Interviewer: How does a nanobody grip a site where exposed hydrophobic side chains lie among charged groups and loops with open backbone? That is the problem posed by this GST N-terminal domain-containing protein from Bacillota.

The target sequence is: MKELKLYVLQRCPFCIKVVNLIKEKGLDVEILDVNIPENQDALMRIGGKDMVPMLTVDGEPMYESSDIIKWLKENY

The starting nanobody is: EVQLVESGGGLVQPGRSLTLSCAASGFISSTDADGWYRQAPGKQRELVAAIQGSATHYADSVKGRFTISRDNAKNSIYLQMNSLRPEDTALYYCAAWYTRTAFVYWGQGTQVTVSS

Computed backbone of the complex, before any changes:
């Protein structure tokens, strides 16, 4: 079972697209709001980009909402 | 701090076009999401279009008629509105999601009125 975390900024349209897919598929994904400083720090440390959404799959970062959506559709 | 200033609104007849501009006074990274929202009287603010890098998103009601674009050199976001309809009448707001500060910046809005 893979550990999935999604780093988001609330109401960002591209984050909402990923969150809607997660809800539609009923996936167990931890949603981490980058408004929380620890999550902002983790975004930069893990992904290296000041960009949301970012999905981590067992700690490995993935950027771009379209790529994240494609990956989730292919794997779940 | 980022300040957003919209321009280009006005009164136009149905079927005509307008271009809205949004000039940002602070640094906005090309990785940030930017967008246009609109609010008609008595309605909630709704997303019209968004852009992040090369990715775009449009509300179904405006697909094929509106085009969002970004000019990074001018630090500006544009909304080309074609084939305008009376139901497009609204106050149009520019918004920028600045990931670095986890903050959403809003402009003051520019009025678009589509009427005969």
């Amino acid at each position: 079972m893979k550990e999935l975390k999604l780093y988001v900024l609330q109401r960002c349209p591209f984050c909402i697209k990923v969150v809607n897919l997660i809800k539609e598929k009923g996936l167990d994904v931890e949603i981490l709001d980058v408004n929380i400083p620890e999550n902002q720090d983790a975004l930069m440390r893990i992904g290296g980009k000041d960009m949301v959404p970012m999905l981590t799959v067992d700690g490995e970062p993935m950027y771009e909402s379209s790529d994240i959506i494609k990956w989730l559709k292919e794997n779940y | 701090e980022v300040q957003l200033v919209e321009s280009g609104g006005g009164l136009v007849q149905p079927g005509r076009s307008l271009t809205l501009s949004c000039a940002a006074s602070g640094f906005i990274s090309s990785t940030d999401a930017d967008g246009w929202y609109r609010q008609a009287p008595g309605k909630q603010r709704e997303l019209v279009a968004a852009i992040q890098g090369s990715a775009t998103h449009y509300a179904d009601s405006v697909k094929g008629r509106f085009t969002i674009s970004r000019d990074n050199a001018k630090n500006s976001i544009y909304l080309q509105m074609n084939s305008l309809r009376p139901e497009d009448t609204a106050l149009y707001y520019c918004a920028a999601w600045y990931t670095r500060t986890a903050f959403v910046y809003w402009g003051q809005g520019t009025q678009v009125t589509v009427s005969s």

Designer: It has to cover the greasy patches without stranding the polar groups beside them. All the structures and binding effects we discuss are computed, and none is measured. Numbering runs sequentially along each chain, rather than by an antibody scheme.

Interviewer: What is the predicted binding consequence of changing the binder's Asp32 to Gly?

Designer: Decline. In CDR1, Asp32 only grazes the target's Asp50, yet the variant has no reliable pose. So little contact cannot explain the loss, though glycine may loosen the loop. The starting design remains the current lead.

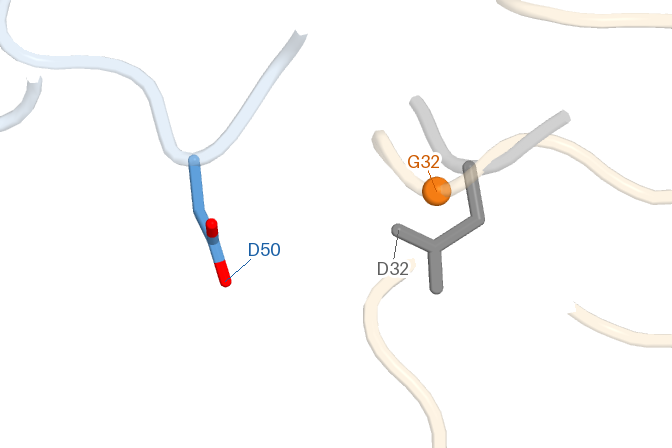
Asp32 to Gly near target Asp50, with the old side chain gray, the new one orange and target residues blue. These views use one predicted model apiece and draw its polar contacts as dashes; the text follows the consensus of the predictions, so the two can differ.

Interviewer: Is Ile51 to Met with Gln52 to Tyr predicted to be better, worse or the same?

Designer: Far worse, so both CDR2 swaps are dropped. Ile51 hardly reaches the target's Phe14, but Gln52 lies against target Phe14 and Met51 and hydrogen bonds to the Val52 backbone. The variant cannot be placed confidently. Tyrosine may be too bulky to keep that bond, although either swap could be responsible.

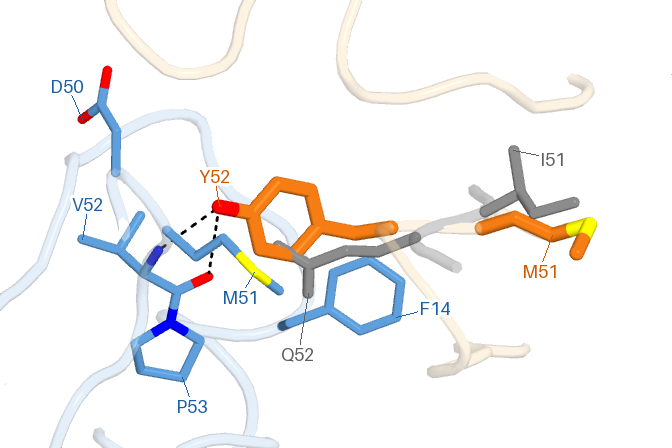
Gln52 to Tyr and Ile51 to Met, with target Phe14, Met51 and Val52.

Interviewer: Is modelled binding worse after Gln52 to Tyr, Thr56 to Phe and Arg100 to Gln?

Designer: Yes, much worse, and no convincing pose emerges. Besides the Gln52 contacts, this puts at stake a salt bridge from CDR3's Arg100 to target Asp50. Thr56 in CDR2 merely brushes target Phe14. Tyr52 recurs, which makes it a suspect without isolating it.

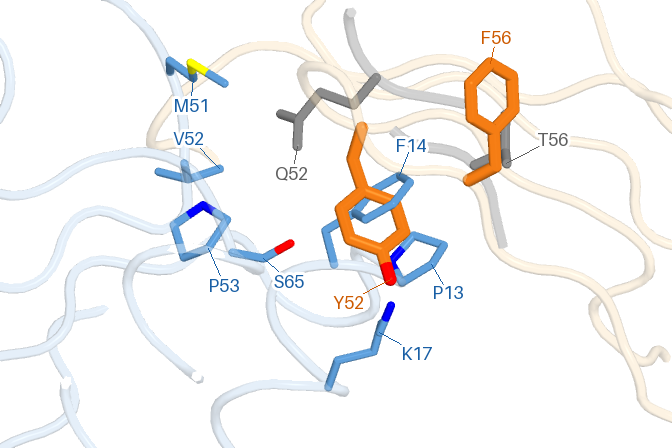
Gln52 to Tyr and Thr56 to Phe, laid onto the earlier pose near target Phe14, Met51 and Val52.

Interviewer: Does Thr31 to Asn make a better or a worse binder?

Designer: A better one by prediction, and it becomes the current lead. Both residues rest against target Met51 from CDR1. Threonine hydrogen bonds to the backbone of target Asp50, whereas asparagine bonds to its side chain. An amide donor plausibly suits that carboxylate.

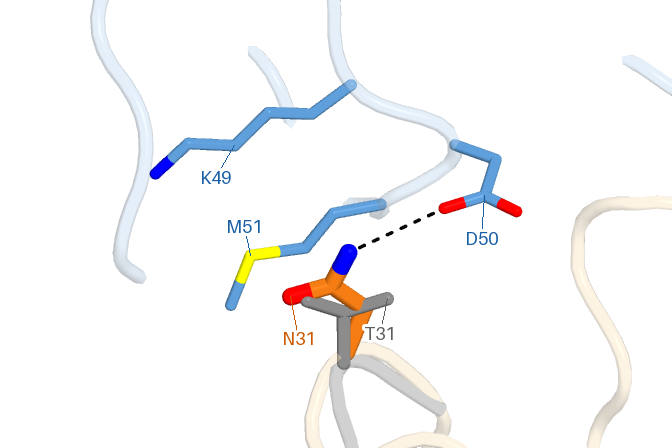
Thr31 to Asn beside target Lys49, Asp50 and Met51.

Interviewer: Tell me what His57 to Ile does to predicted affinity.

Designer: It raises it, and the swap is kept. Histidine at this CDR2 position contacts only the target's Phe14, while isoleucine also reaches Pro13 and Lys17. The branched hydrocarbon probably fits better against these two rings and the lysine's nonpolar stem.

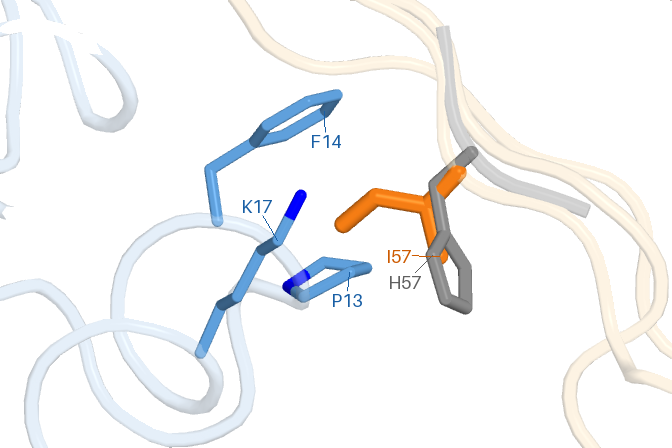
His57 to Ile with target Pro13, Phe14 and Lys17.

Interviewer: Briefly describe the computed consequence of Ala50 to Ile.

Designer: A steep decline. CDR2's Ala50 already sits against target Pro13 and Phe14, and with isoleucine there is no dependable pose. The likely reason is that the space holds a methyl group and little more, however hydrophobic the surroundings. Alanine stays.

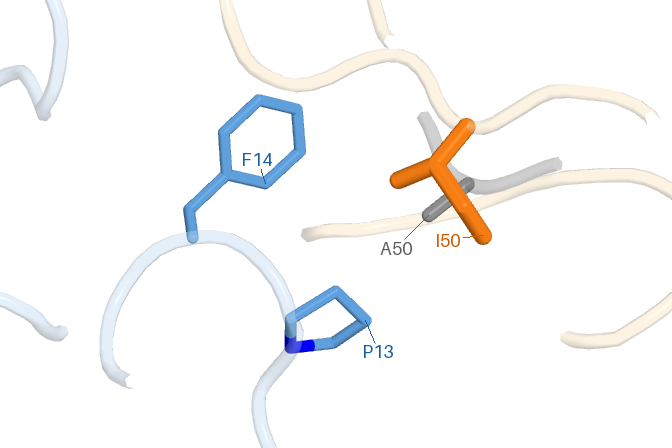
Ala50 to Ile with target Pro13 and Phe14.

Interviewer: Is Ala55 to Glu with Phe103 to Lys better, worse or the same as the current lead?

Designer: Better in predicted binding, and both carry forward. Ala55 in CDR2 touches only target Phe14. Glutamate keeps that contact, adds target Glu64 and Ser66, and hydrogen bonds to the backbones and side chains of Ser65 and Ser66. Those bonds may outweigh repulsion from the nearby Glu64. In CDR3, position 103 scarcely meets target Leu9 either way, so the contacts point toward Glu55, but the swaps are not separated.

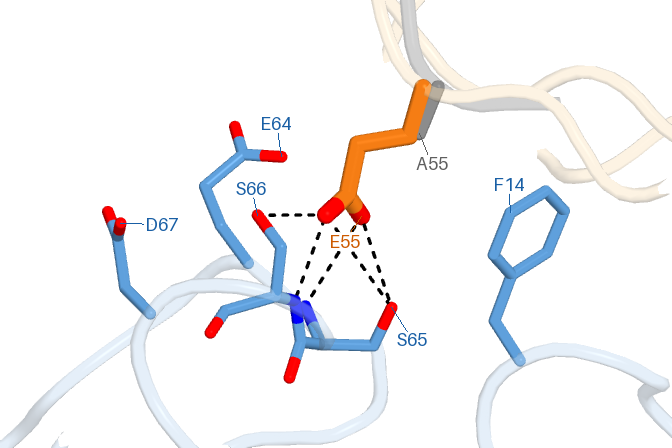
Ala55 to Glu among target Phe14, Glu64, Ser65 and Ser66.

Interviewer: Is the binder expected to be worse after Val104 to Asp?

Designer: No, about the same, so the current lead stands. Valine in CDR3 has no steady contact, while aspartate forms a salt bridge with target Arg11. The binder's Trp97 gains a bond to the Arg11 backbone but leaves target Leu9, and its Arg100 stops packing against target Asp50. The gains and losses may cancel.

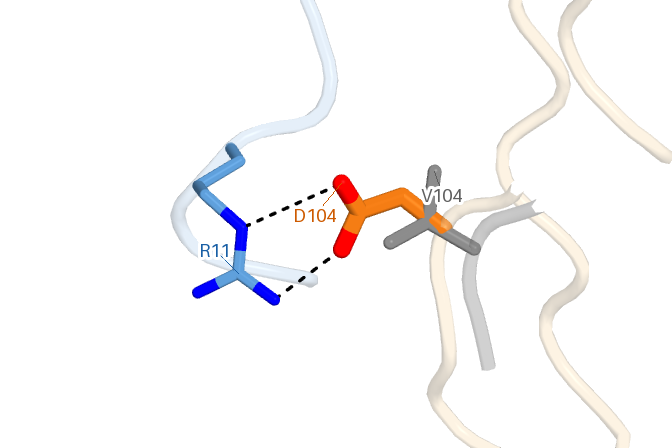
Val104 to Asp with target Arg11.

Interviewer: Assess whether Thr99 to Asn gives a better or a worse binder.

Designer: A worse one in the model. From CDR3, Thr99 nestles against target Asp50, Met51 and Val52, and its backbone bonds to Gln40. Asparagine retains only Asp50, adding a bond to its backbone, and the binder's Arg100 also loses its backbone bond to Gln40. Threonine's compact branch seems to seat this stretch of loop, and it stays.

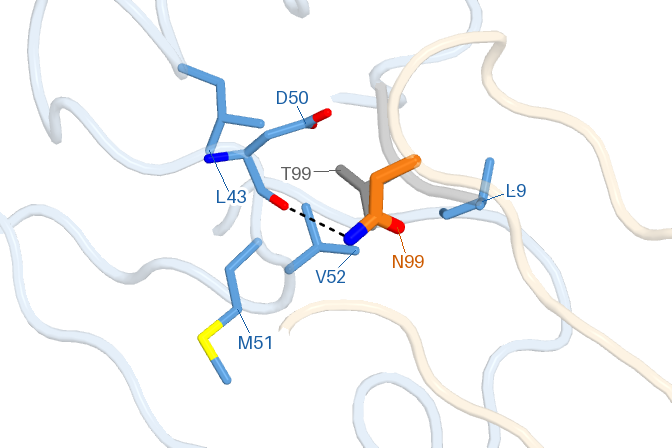
Thr99 to Asn near target Asp50, Met51 and Val52.

Interviewer: What do Asp32 to His and Glu55 to Leu do to computed affinity?

Designer: They lower it, and neither is kept. His32 loses the faint contact with target Asp50. Leu55 still meets target Phe14 and Ser66, but its side chain cannot hydrogen bond to the serines. New bonds from the binder's Trp97 and Thr99 to target backbone apparently do not compensate. The lost serine bonds are a plausible cause, though position 32 may contribute.

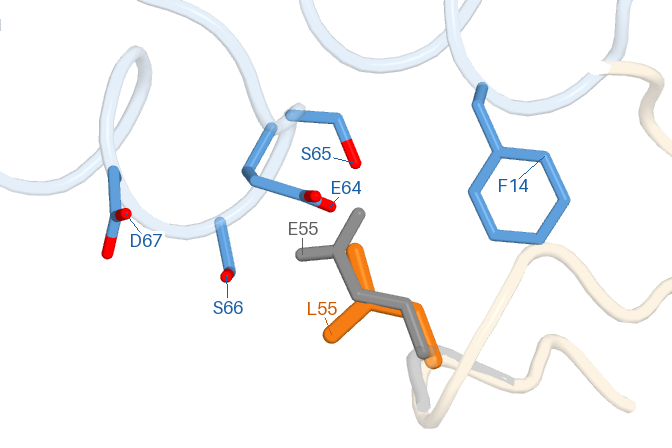
Glu55 to Leu with target Phe14, Glu64, Ser65 and Ser66.

Interviewer: Give me a verdict on the predicted effect of Asp34 to Met.

Designer: None. Neither residue at this CDR1 position makes lasting contact with the target. The binder's Trp97 picks up a bond to the target's Arg11 backbone without evident benefit, so the current lead is unchanged.

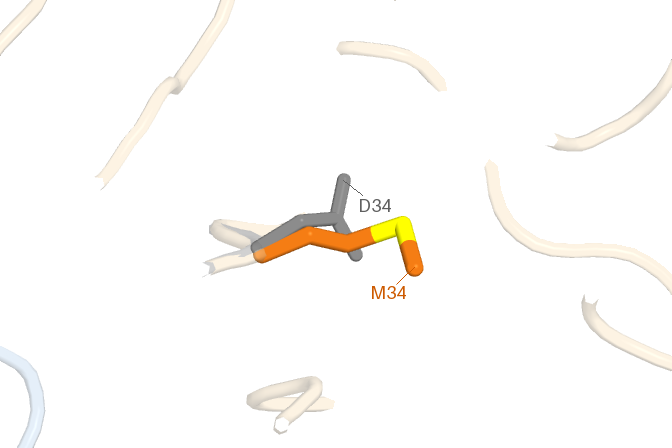
Asp34 to Met, with no target residue close enough to draw.

Interviewer: Is Arg100 to Lys better, worse or the same for modelled binding?

Designer: The same. Both lean on target Asp50 and bond through their backbone to target Gln40. A long, positive side chain of either kind appears adequate, and arginine is retained.

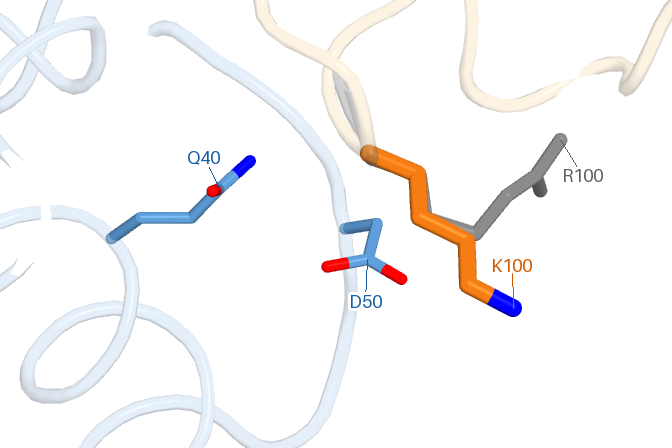
Arg100 to Lys with target Gln40 and Asp50.

Interviewer: Is predicted binding worse after Asn31 to Tyr and Thr99 to Glu?

Designer: Yes, far worse. Tyr31 spreads across target Lys49, Asp50 and Met51 but gives up the hydrogen bond to Asp50. Glu99 keeps threonine's packing partners, yet both it and the binder's Arg100 lose their backbone bonds to target Gln40. An acid beside Asp50 may also be unwelcome. The blame cannot be divided, and both swaps are discarded.

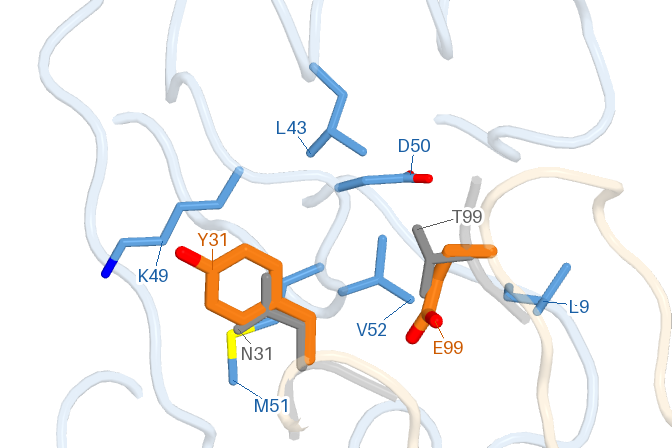
Thr99 to Glu and Asn31 to Tyr around target Lys49, Asp50, Met51 and Val52.

Interviewer: Do Gln52 to Phe and Thr99 to Tyr yield a better or a worse binder?

Designer: A much worse one, as computed, with no trustworthy pose. Both original residues fit against the target loop carrying Met51 and Val52. Two aromatic rings could crowd it, and phenylalanine cannot supply glutamine's hydrogen bond. The current lead holds.

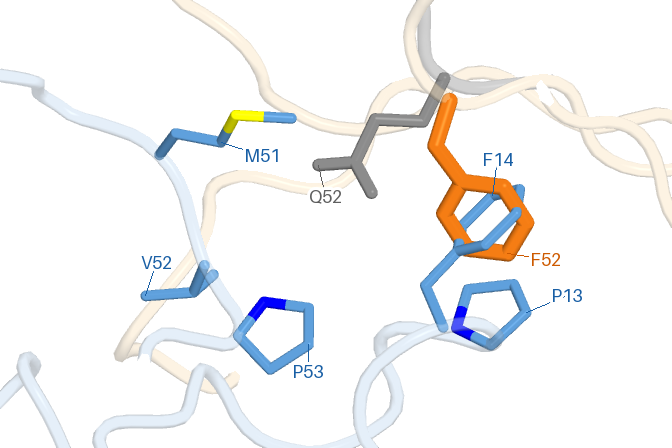
Gln52 to Phe, laid onto the earlier pose near target Phe14, Met51 and Val52.

Interviewer: Tell me how Trp97 to Tyr affects expected affinity.

Designer: It leaves it essentially unchanged. Either CDR3 ring covers target Leu9, Arg11, Cys12 and Pro13, and tyrosine adds a bond to the Arg11 backbone. This patch seems to accept either broad aromatic face. Tryptophan remains.

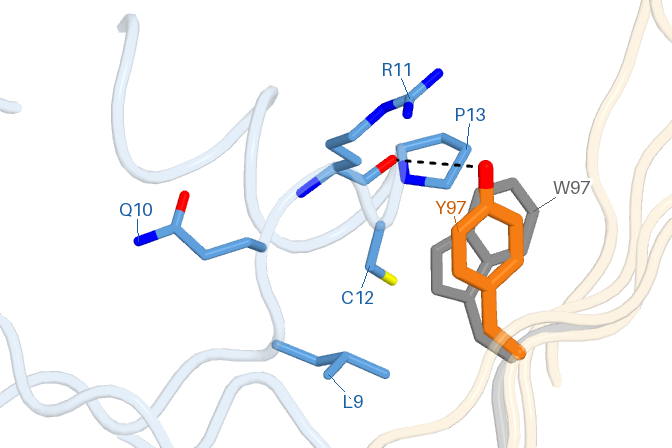
Trp97 to Tyr against target Leu9, Arg11, Cys12 and Pro13.

Interviewer: Sum up the predicted consequence of Asn31 to Asp, Gln52 to Val and Trp97 to Leu.

Designer: A large decline, and the pose becomes uncertain. Asp31 would bring negative charge toward target Asp50, valine cannot make glutamine's bond to the target backbone, and Leu97 offers no ring to target Pro13 and its neighbors. Any of these could matter, and none is kept.

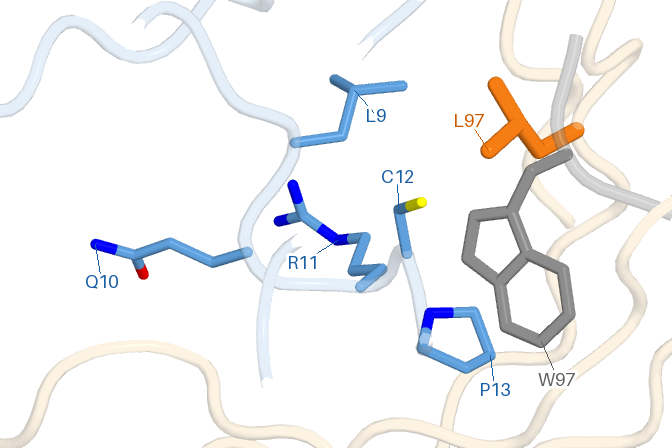
Trp97 to Leu with target Leu9, Arg11, Cys12 and Pro13.

Interviewer: Is the variant with Gly53 to Leu, Tyr98 to Val and Val104 to Asp better, worse or the same?

Designer: Better by prediction, and all three enter the current lead. Where glycine has no stable contact, CDR2's Leu53 lies against target Met51 and Glu64. Position 98 in CDR3 only skims target Leu9 either way, and Asp104 pairs with target Arg11. The binder's Trp97 again trades Leu9 for the Arg11 backbone bond, while its Thr99 loses target Val52. Since Asp104 alone is neutral, the new leucine packing is an attractive explanation, but an unproven one.

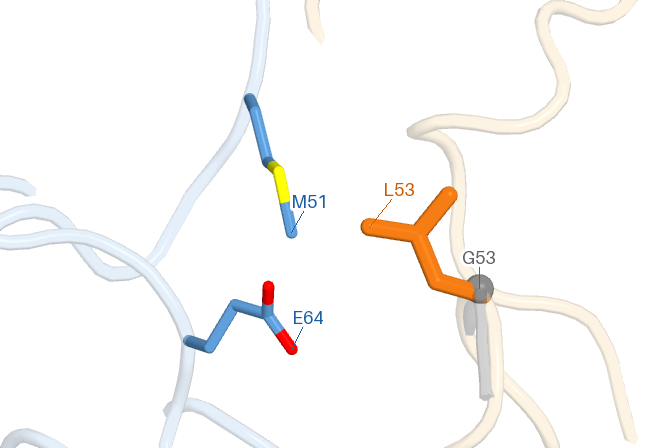
Gly53 to Leu with target Met51 and Glu64.

Interviewer: Is the binder modelled as worse after Leu53 to Met?

Designer: No, about the same. Methionine keeps target Met51 and lets go of Glu64, while the binder's Thr99 regains target Val52. Either hydrophobic side chain seems to serve, and leucine stays.

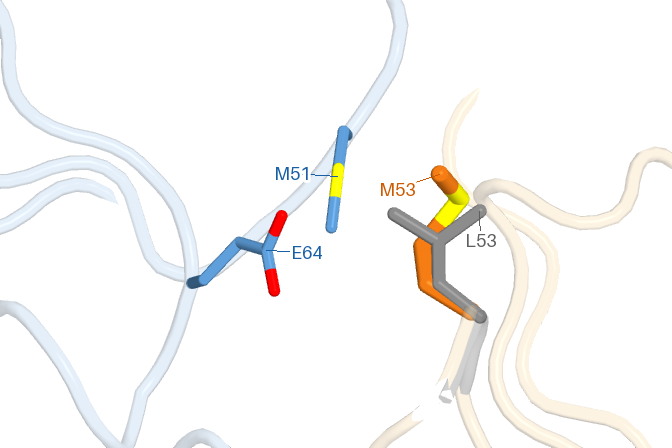
Leu53 to Met with target Met51 and Glu64.

Interviewer: Would Gln52 to Val with Asp104 to Gln make a better or a worse binder?

Designer: A far worse one in the prediction, with no credible pose. The swaps remove the groups that bond to the target's Val52 backbone and form the salt bridge with its Arg11. Adding that bridge makes little difference in the earlier variant, so I suspect the loss of Gln52, although it is never changed alone.

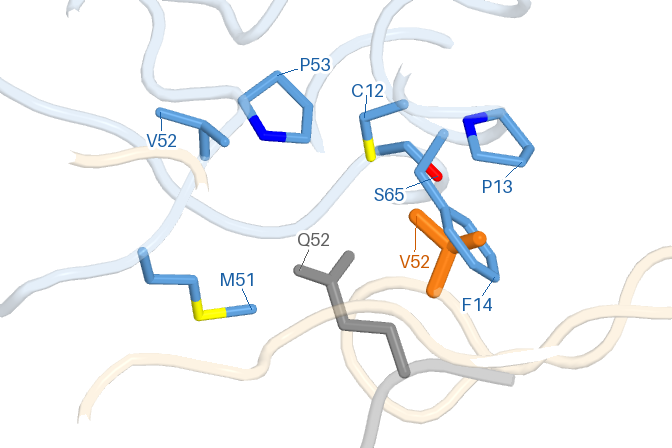
Gln52 to Val, laid onto the earlier pose near target Phe14, Met51 and Val52.

Interviewer: Which design comes out best overall?

Designer: The one combining Thr31 to Asn, Gly53 to Leu, Ala55 to Glu, His57 to Ile, Tyr98 to Val, Phe103 to Lys and Val104 to Asp. It is predicted to bind far better than the start, with a confidently modelled interface.

Its sequence is: EVQLVESGGGLVQPGRSLTLSCAASGFISSNDADGWYRQAPGKQRELVAAIQLSETIYADSVKGRFTISRDNAKNSIYLQMNSLRPEDTALYYCAAWVTRTAKDYWGQGTQVTVSS

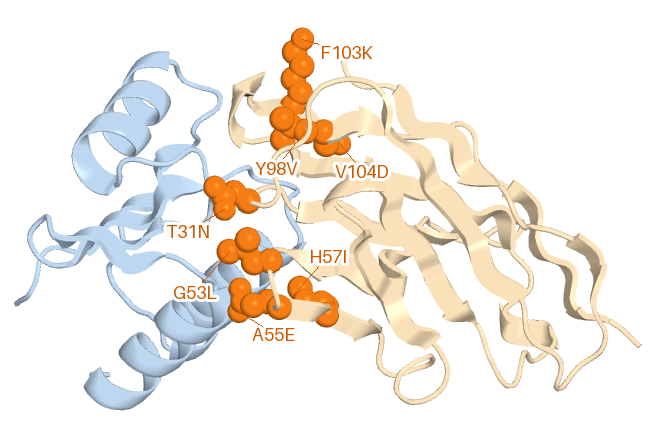
The whole final complex, with the target pale blue, the binder pale orange and side chains that differ from the start as orange spheres.

Interviewer: What does this target want from a binder?

Designer: The predictions favor a close fit around its Pro13, Phe14 and Met51. On the binder, Ala33, framework Leu47 and a small Ala50 cover the two rings, along with a branched hydrophobe at 57. Glutamine at 52 combines packing with a bond to target backbone, and leucine or methionine at 53 covers Met51. Glutamate at 55 suits the target's Ser65 and Ser66. Asparagine is preferred to threonine at 31, though in the final model it keeps only its Met51 contact.

In CDR3, they favor tryptophan or tyrosine at 97, threonine at 99 and arginine or lysine at 100, with the backbone of the last two positions bonded to target Gln40. The binder's Ala102 rests on target Val34 and Asn35, and its Asp104 salt bridge brings no clear gain alone.

They disfavor glycine at binder position 32, isoleucine's bulk at 50 and swaps that pull CDR3 away from target Gln40. Every variant with an aromatic residue or valine in place of Gln52 is also predicted to bind far worse, always alongside other swaps, so the safer choice is to keep that glutamine.